# Designing a minibinder against an ASCH domain-containing protein

Target sequence: MKCLSLKQPYAVLLATGKKTIEIRKWNTNFRGTFLIHASKNVNRDACSALGFDEYKLVKGAIIGKAFVYDVIKYTTKDIFLRDHQKHFSIEDINSNQSFKRYGFLVKDHLEFGEEIPYLGKLGFFEVSDLSI

Starting binder: NDSGLSREDRRLRRALRVAKEQLKEFIKQVLPEELKREAESKLRRLDRKVRREKPGDERRARRLERAIERAMDDLQ

Folding the sequences together gives this model.
Amino acid sequence: MKCLSLKQPYAVLLATGKKTIEIRKWNTNFRGTFLIHASKNVNRDACSALGFDEYKLVKGAIIGKAFVYDVIKYTTKDIFLRDHQKHFSIEDINSNQSFKRYGFLVKDHLEFGEEIPYLGKLGFFEVSDLSI
Amino acid sequence: NDSGLSREDRRLRRALRVAKEQLKEFIKQVLPEELKREAESKLRRLDRKVRREKPGDERRARRLERAIERAMDDLQ
């Protein structure tokens, strides 16, 4: 089963279904169910801005699952900002650099009752040693 | 030749090399072309630091491992 690693608080936002768009600098052809992994690394600025206590959040573990059904491309900051309530990204949008991001559209979230400690990897990585 | 190193030091050094190789493969296989040049520059800098890692300096090796992880996060 595929797994995707996210920094907190984005992992819990995705697992609870509050976040329905995951922002990446890379595209994917993968569509389907994936496990949500909370990274050992926390986005402290996002925790502060979104009202999360980083010390109460799960890290280094699989915390849920969801389903990626499509990918959209953000080529302007205006379109990106319009979807803030879906992705919760706090990226620096005042840069004059060309803007390009990919939004993975997610549905069918499920938050697990107990986290599964697991080492994160890059991109969509395979988790095959778990009965899920 | 690692015959004089502790088991933990050998494990940490191996983990560093594996993490660097994972970053290299991610840049090659996953990143869009317009991001590869900057990412390859960061990888070259990290590769030099990994090559200079001294056996037994566990604190430095752990800091370097975290630096590689942060580089991975910055590219995602």
């Amino acid at each position: 089963m595929k797994c995707l690693s996210l920094k907190q608080p984005y992992a819990v936002l995705l697992a609870t279904g509050k976040k329905t768009i995951e922002i990446r600098k890379w595209n994917t052809n993968f569509r389907g169910t994936f496990l949500i992994h909370a990274s050992k690394n926390v986005n402290r600025d996002a925790c502060s801005a979104l009202g999360f206590d980083e010390y109460k959040l799960v890290k280094g573990a699989i915390i849920g699952k969801a389903f990626v059904y499509d990918v959209i491309k953000y080529t302007t900051k205006d379109i990106f900002l319009r979807d803030h309530q879906k992705h919760f990204s706090i990226e620096d949008i005042n840069s004059n650099q060309s803007f390009k991001r990919y939004g993975f559209l997610v549905k069918d979230h499920l938050e697990f009752g107990e986290e599964i400690p697991y080492l994160g990897k890059l991109g969509f990585f395979e988790v095959s040693d778990l009965s899920i | 030749n690692d015959s004089g190193l502790s088991r933990e030091d050998r494990r940490l050094r191996r983990a560093l090399r594996v993490a660097k190789e994972q970053l290299k493969e991610f840049i090659k296989q996953v990143l869009p072309e317009e991001l590869k040049r900057e990412a390859e520059s960061k990888l070259r800098r990290l590769d030099r630091k990994v090559r200079r890692e001294k056996p037994g300096d566990e604190r430095r090796a752990r800091r370097l491992e975290r630096a590689i992880e942060r580089a991975m996060d910055d590219l995602q």

All structures and binding effects described here are computed, not measured.

## 1. F26Q

Problem: What does F26Q do in the binder's first helix?

Solution: Predicted affinity falls sharply. Phe26 rests against target Trp26 and Leu122, whereas the mutant cannot be placed reliably. Polar glutamine is probably a poor match for this hydrophobic patch. The starting design remains the reference.

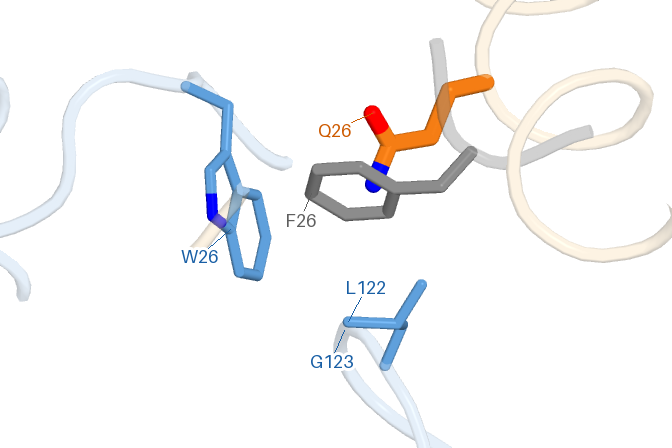
F26Q laid onto the starting pose, with the old side chain gray, the new one orange, and target Trp26, Leu122 and Gly123 blue. The close-ups each come from a single predicted structure, whose polar contacts are dashed; the text follows the consensus of the predictions, so the two can differ.

## 2. M72L+D73H

Problem: How does M72L+D73H fare in helix 3?

Solution: Computed binding goes down. Leucine keeps methionine's contact with target Leu122, and histidine still touches target Lys7 but lacks aspartate's salt bridge. The missing charge is a plausible cause, though neither substitution is tested alone.

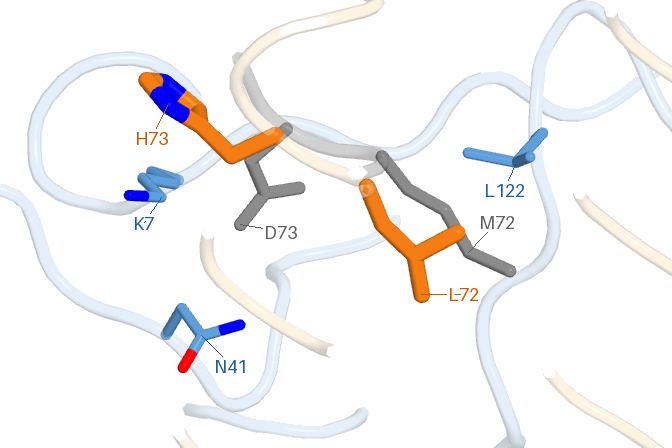
M72L+D73H beside target Lys7, Asn41 and Leu122.

## 3. F26L+L35K

Problem: What follows from F26L+L35K, in helices 1 and 2?

Solution: Predicted affinity drops steeply, and no dependable pose emerges. Leucine offers less surface than phenylalanine to target Trp26 and Leu122, while lysine adds positive charge where Leu35 grazed target Lys25. Either could be responsible.

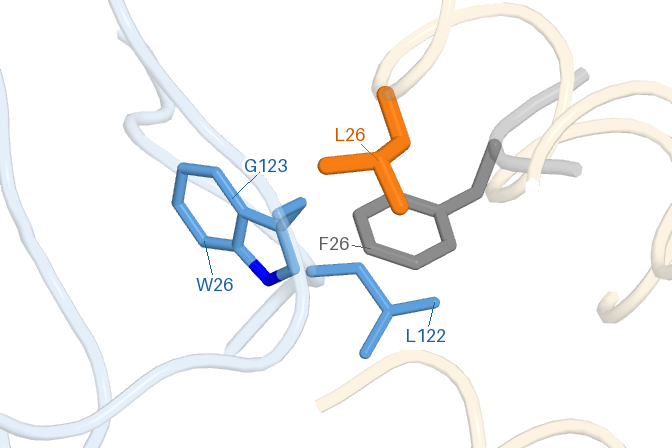
F26L with target Trp26, Leu122 and Gly123.

## 4. E34F

Problem: What happens with E34F in helix 2?

Solution: Computed binding declines. Glu34 forms a salt bridge with target Lys100, while phenylalanine only lies against that lysine. Packing apparently does not make up for the charge pair.

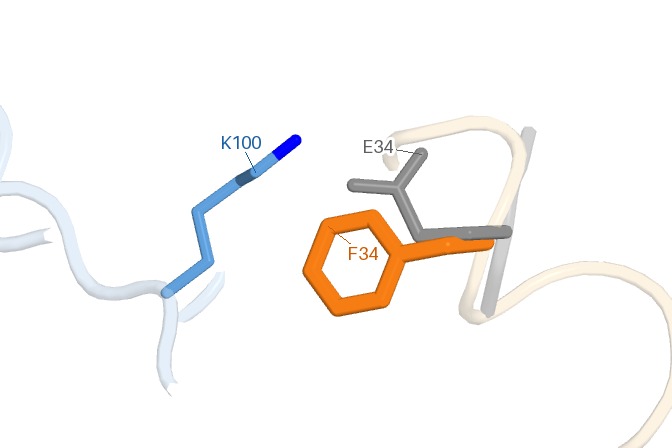
E34F next to target Lys100.

## 5. V30W

Problem: How does V30W, in the loop after helix 1, affect the design?

Solution: Predicted affinity falls a long way. Val30 sits against target Trp26, but the mutant has no trustworthy placement. The much larger indole ring may not fit there.

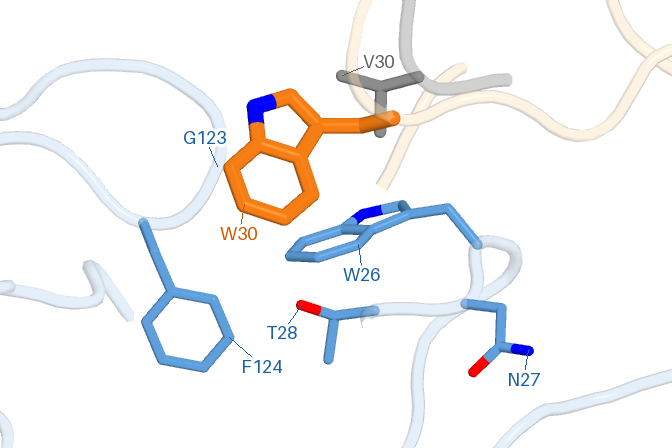
V30W among target Trp26, Asn27, Thr28, Gly123 and Phe124.

## 6. E53I+Q76R

Problem: What comes of E53I+Q76R, in a loop and at the C-terminus?

Solution: Computed binding is about level, so the reference stays. Position 53 has no lasting target contact either way. Gln76 hydrogen-bonds to target Arg24 and Lys25 and touches Leu122; arginine instead makes backbone hydrogen bonds with Arg24 and Trp26. Binder Leu75 gains a hydrogen bond while Asp74 loses one and Asp73 loses its salt bridge, so the changes may cancel.

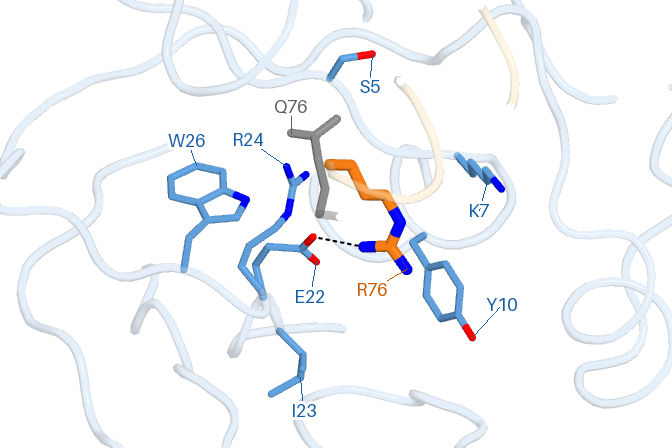
Q76R with target residues including Lys7, Arg24 and Trp26.

## 7. V30I+Q76F

Problem: Where does V30I+Q76F lead?

Solution: Computed binding goes far down, leaving the pose uncertain. Isoleucine adds bulk beside target Trp26, and phenylalanine has no side-chain hydrogen bond to offer target Arg24. Their effects cannot be separated.

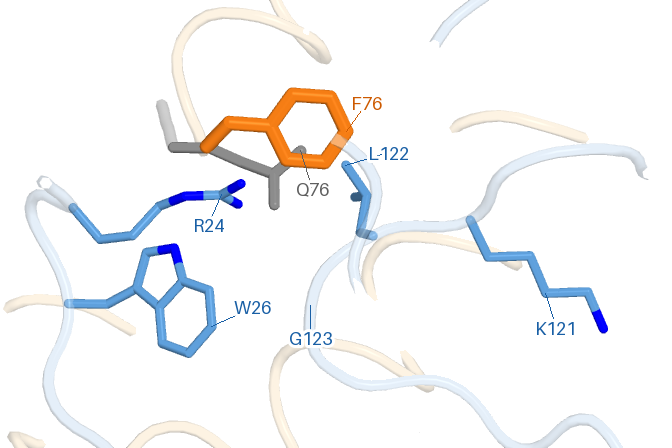
Q76F near target Arg24, Trp26 and Leu122.

## 8. P32D

Problem: What does P32D do in the loop before helix 2?

Solution: Predicted affinity rises greatly, and this mutant becomes the reference. Pro32 leans on target Trp26, whereas aspartate only brushes target Tyr102. Elsewhere, binder Gln22 and Gln29 gain hydrogen bonds to the backbones of target Leu122 and Phe124 respectively, although the Glu34 salt bridge disappears. Removing the rigid proline may let helix 1 settle more favorably.

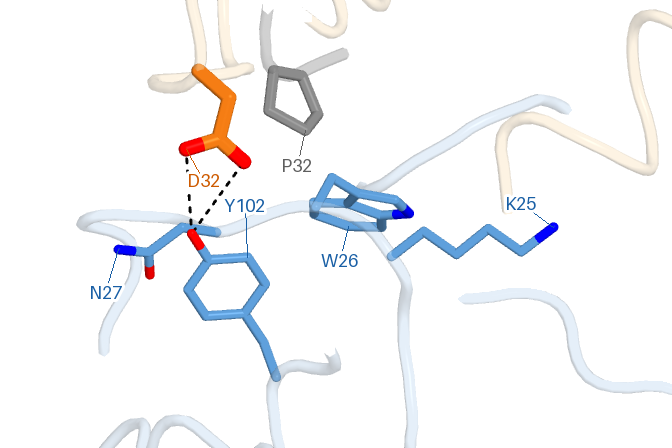
P32D with target Lys25, Trp26, Asn27 and Tyr102.

## 9. D32P+L35F

Problem: How does the new reference respond to D32P+L35F?

Solution: Computed binding drops heavily. Proline returns to target Trp26, while position 35 exchanges leucine's contact with that ring for phenylalanine's with target Lys25. The Glu34 salt bridge re-forms, but binder Gln22 loses its hold on target Lys121 and Leu122. This fits proline disfavoring the helix 1 contacts, though L35F may contribute.

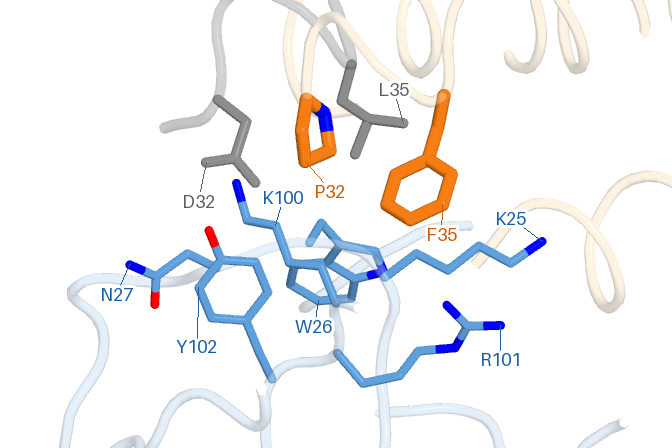
D32P+L35F near target Lys25, Trp26, Lys100 and Tyr102.

## 10. K24A

Problem: What is the effect of K24A in helix 1?

Solution: Predicted affinity is essentially unchanged, and the substitution is not kept. Neither side chain steadily touches the target. Binder Gln22 loses its hydrogen bond to target Leu122 without evident cost.

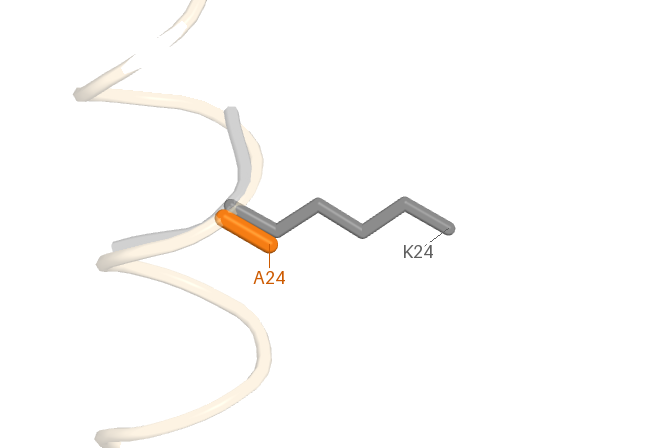
K24A, with no target residue close enough to draw.

## 11. F26L+D32Y

Problem: What results from F26L+D32Y?

Solution: A large fall in predicted affinity. Leu26 still reaches target Trp26 and Leu122 but not Gly123, and binder Gln76 loses its hydrogen bonds. Tyr32 adds a hydrogen bond to target Lys100 and packs against Lys100 and Tyr102. Both mutants containing F26L fare badly, which suggests the ring matters without isolating it.

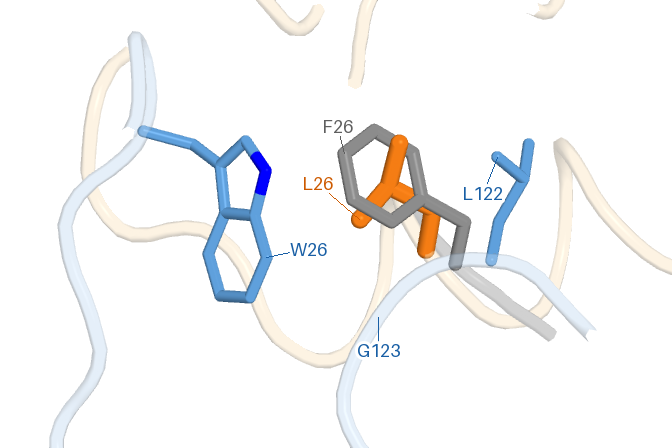
F26L facing target Trp26, Leu122 and Gly123.

## 12. Q76V

Problem: How does Q76V play out at the C-terminus?

Solution: Computed binding goes down. Valine only skims target Arg24, Lys25, Trp26 and Leu122, giving up glutamine's hydrogen bonds, and binder Val30 slips off target Trp26. A short, branched side chain probably lacks the reach needed here.

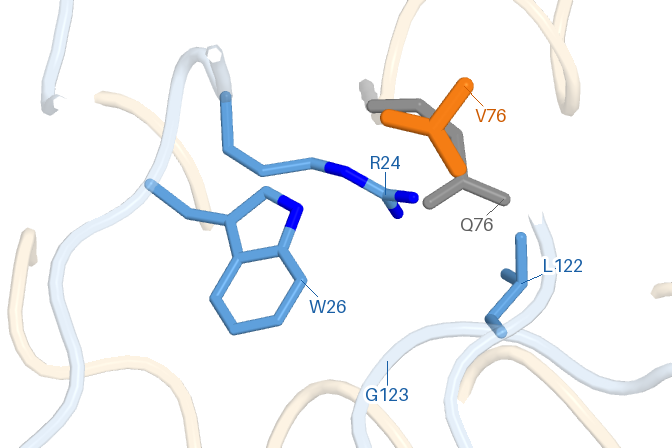
Q76V beside target Arg24, Trp26, Leu122 and Gly123.

## 13. A71F+Q76M

Problem: What does A71F+Q76M do in helix 3 and at the C-terminus?

Solution: Computed binding goes up, and both substitutions join the reference. Methionine trades glutamine's contacts for packing against target Ser5, Leu6 and Lys7. Binder Leu75 gains a backbone hydrogen bond to target Trp26 and contact with Leu122, while binder Asp74 loses its bond to target Lys25. Phe71 has no steady contact, making the long, flexible methionine the likelier contributor, but neither is tested alone.

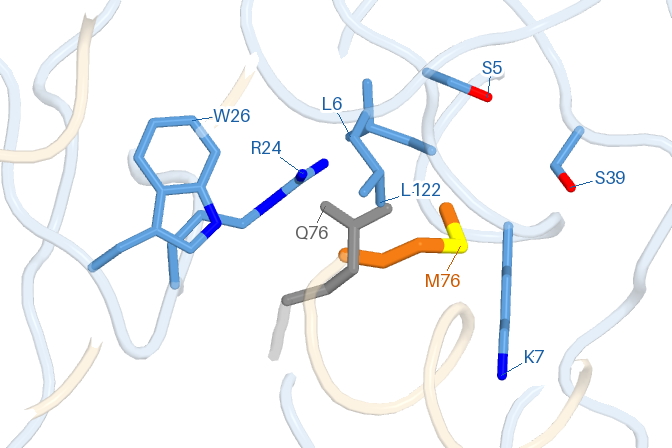
Q76M with target residues including Ser5, Leu6 and Lys7.

## 14. L23R

Problem: What happens when helix 1 carries L23R?

Solution: Predicted affinity falls sharply. Leucine and arginine both merely graze target Leu122, so their contacts do not explain the drop. Binder Val30 loses contact with target Trp26, perhaps because the new charge disturbs the binder's own packing.

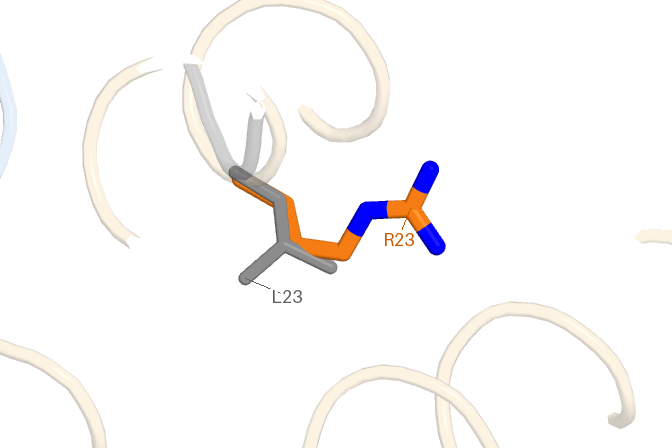
L23R, with no target residue near enough to show.

## 15. Q22E+D32Q

Problem: How does Q22E+D32Q compare with the reference?

Solution: Computed binding is lower. Glu22 keeps the hydrogen bond to target Leu122's backbone but no longer packs against that residue. Gln32 gains hydrogen bonds to the backbones of target Lys25 and Asn27, plus packing nearby. Extra contacts do not guarantee a gain, and either substitution could carry the cost.

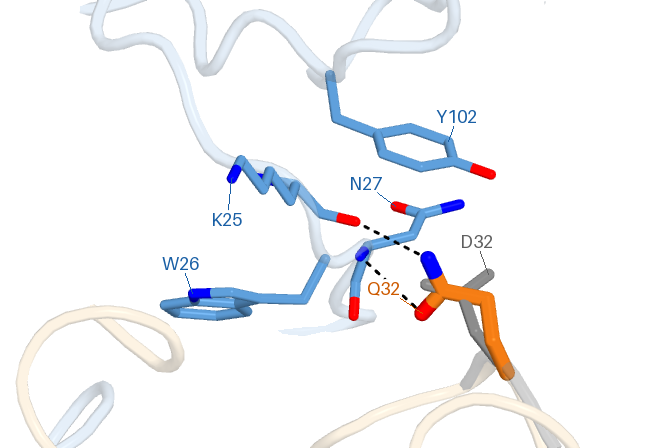
D32Q amid target Lys25, Trp26, Asn27 and Tyr102.

## 16. K24A

Problem: What does K24A do now that the reference includes A71F+Q76M?

Solution: Predicted affinity holds about steady, and Lys24 stays. Position 24 again lies outside the interface, although binder Met76 picks up a backbone hydrogen bond to target Trp26.

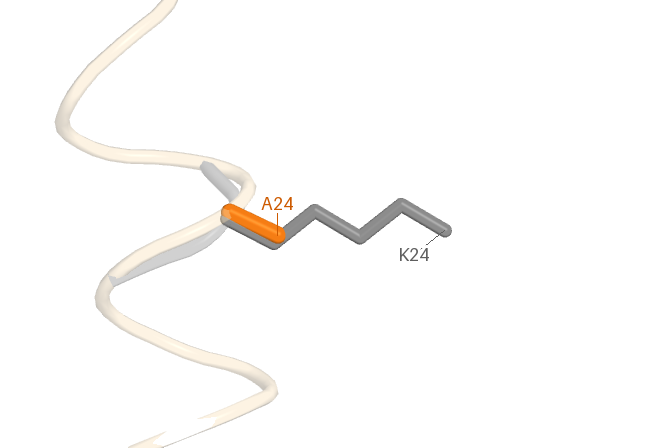
K24A, with no target residue within drawing distance.

## 17. L31A+D73L

Problem: What follows from L31A+D73L, in the loop after helix 1 and in helix 3?

Solution: Predicted affinity falls. Leu31 spans target Asn27, Thr28 and Asn29; alanine reaches only Asn27, albeit with a backbone hydrogen bond. Leu73 touches target Asn41 instead of forming a salt bridge with Lys7. Both losses could matter.

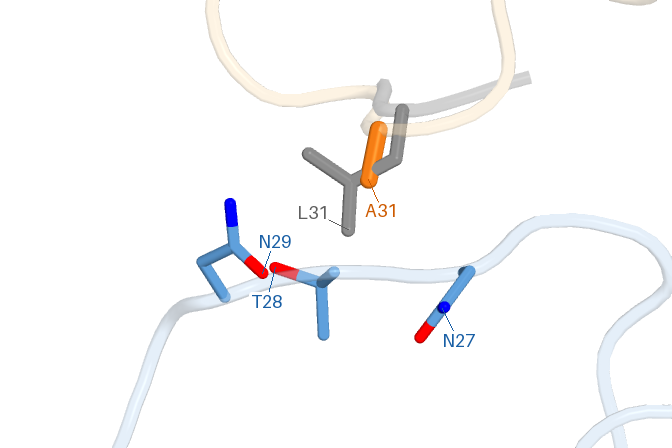
L31A against target Asn27, Thr28 and Asn29.

## 18. D32N

Problem: How does the design respond to D32N?

Solution: Computed binding stays about the same, so Asp32 remains. Where aspartate scarcely meets target Tyr102, asparagine hydrogen-bonds to it and to the backbone of target Asn27. Negative charge therefore seems unnecessary at this position.

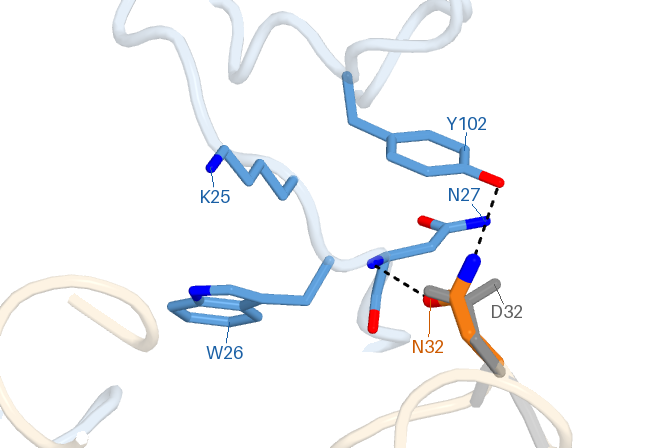
D32N alongside target Lys25, Trp26, Asn27 and Tyr102.

## What the predictions favor

The best design carries P32D+A71F+Q76M, with a confidently modelled interface and predicted affinity far above the start.

Final binder: NDSGLSREDRRLRRALRVAKEQLKEFIKQVLDEELKREAESKLRRLDRKVRREKPGDERRARRLERAIERFMDDLM

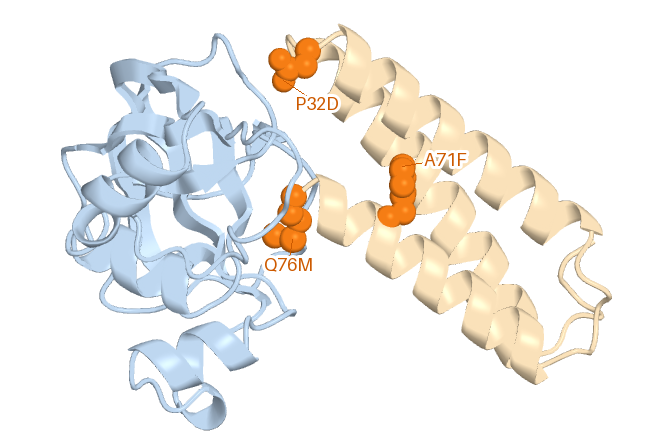
The final complex, with the target pale blue, the binder pale orange and the substituted side chains as orange spheres.

The predictions favor hydrophobic cover for target Trp26 and Leu122. Binder Phe26 touches both, with Val30 and Leu35 against the tryptophan and Met72 and Leu75 against the leucine. Around this center, binder Gln22 and Gln29 hydrogen-bond to the target backbone, Leu31 lies along target Asn27 to Asn29, and Asp73 pairs with target Lys7.

Binder position 32 does best with a small polar residue, aspartate or asparagine. At position 76, the favored design has a flexible methionine reaching target Ser5 to Lys7, tested only together with Phe71.

The predictions argue against proline at 32, glutamine at 26, tryptophan at 30, arginine at 23, valine at 76 and, in the starting design, phenylalanine at 34. Paired substitutions also suggest, less firmly, keeping the aromatic ring at 26 and the acid at 73.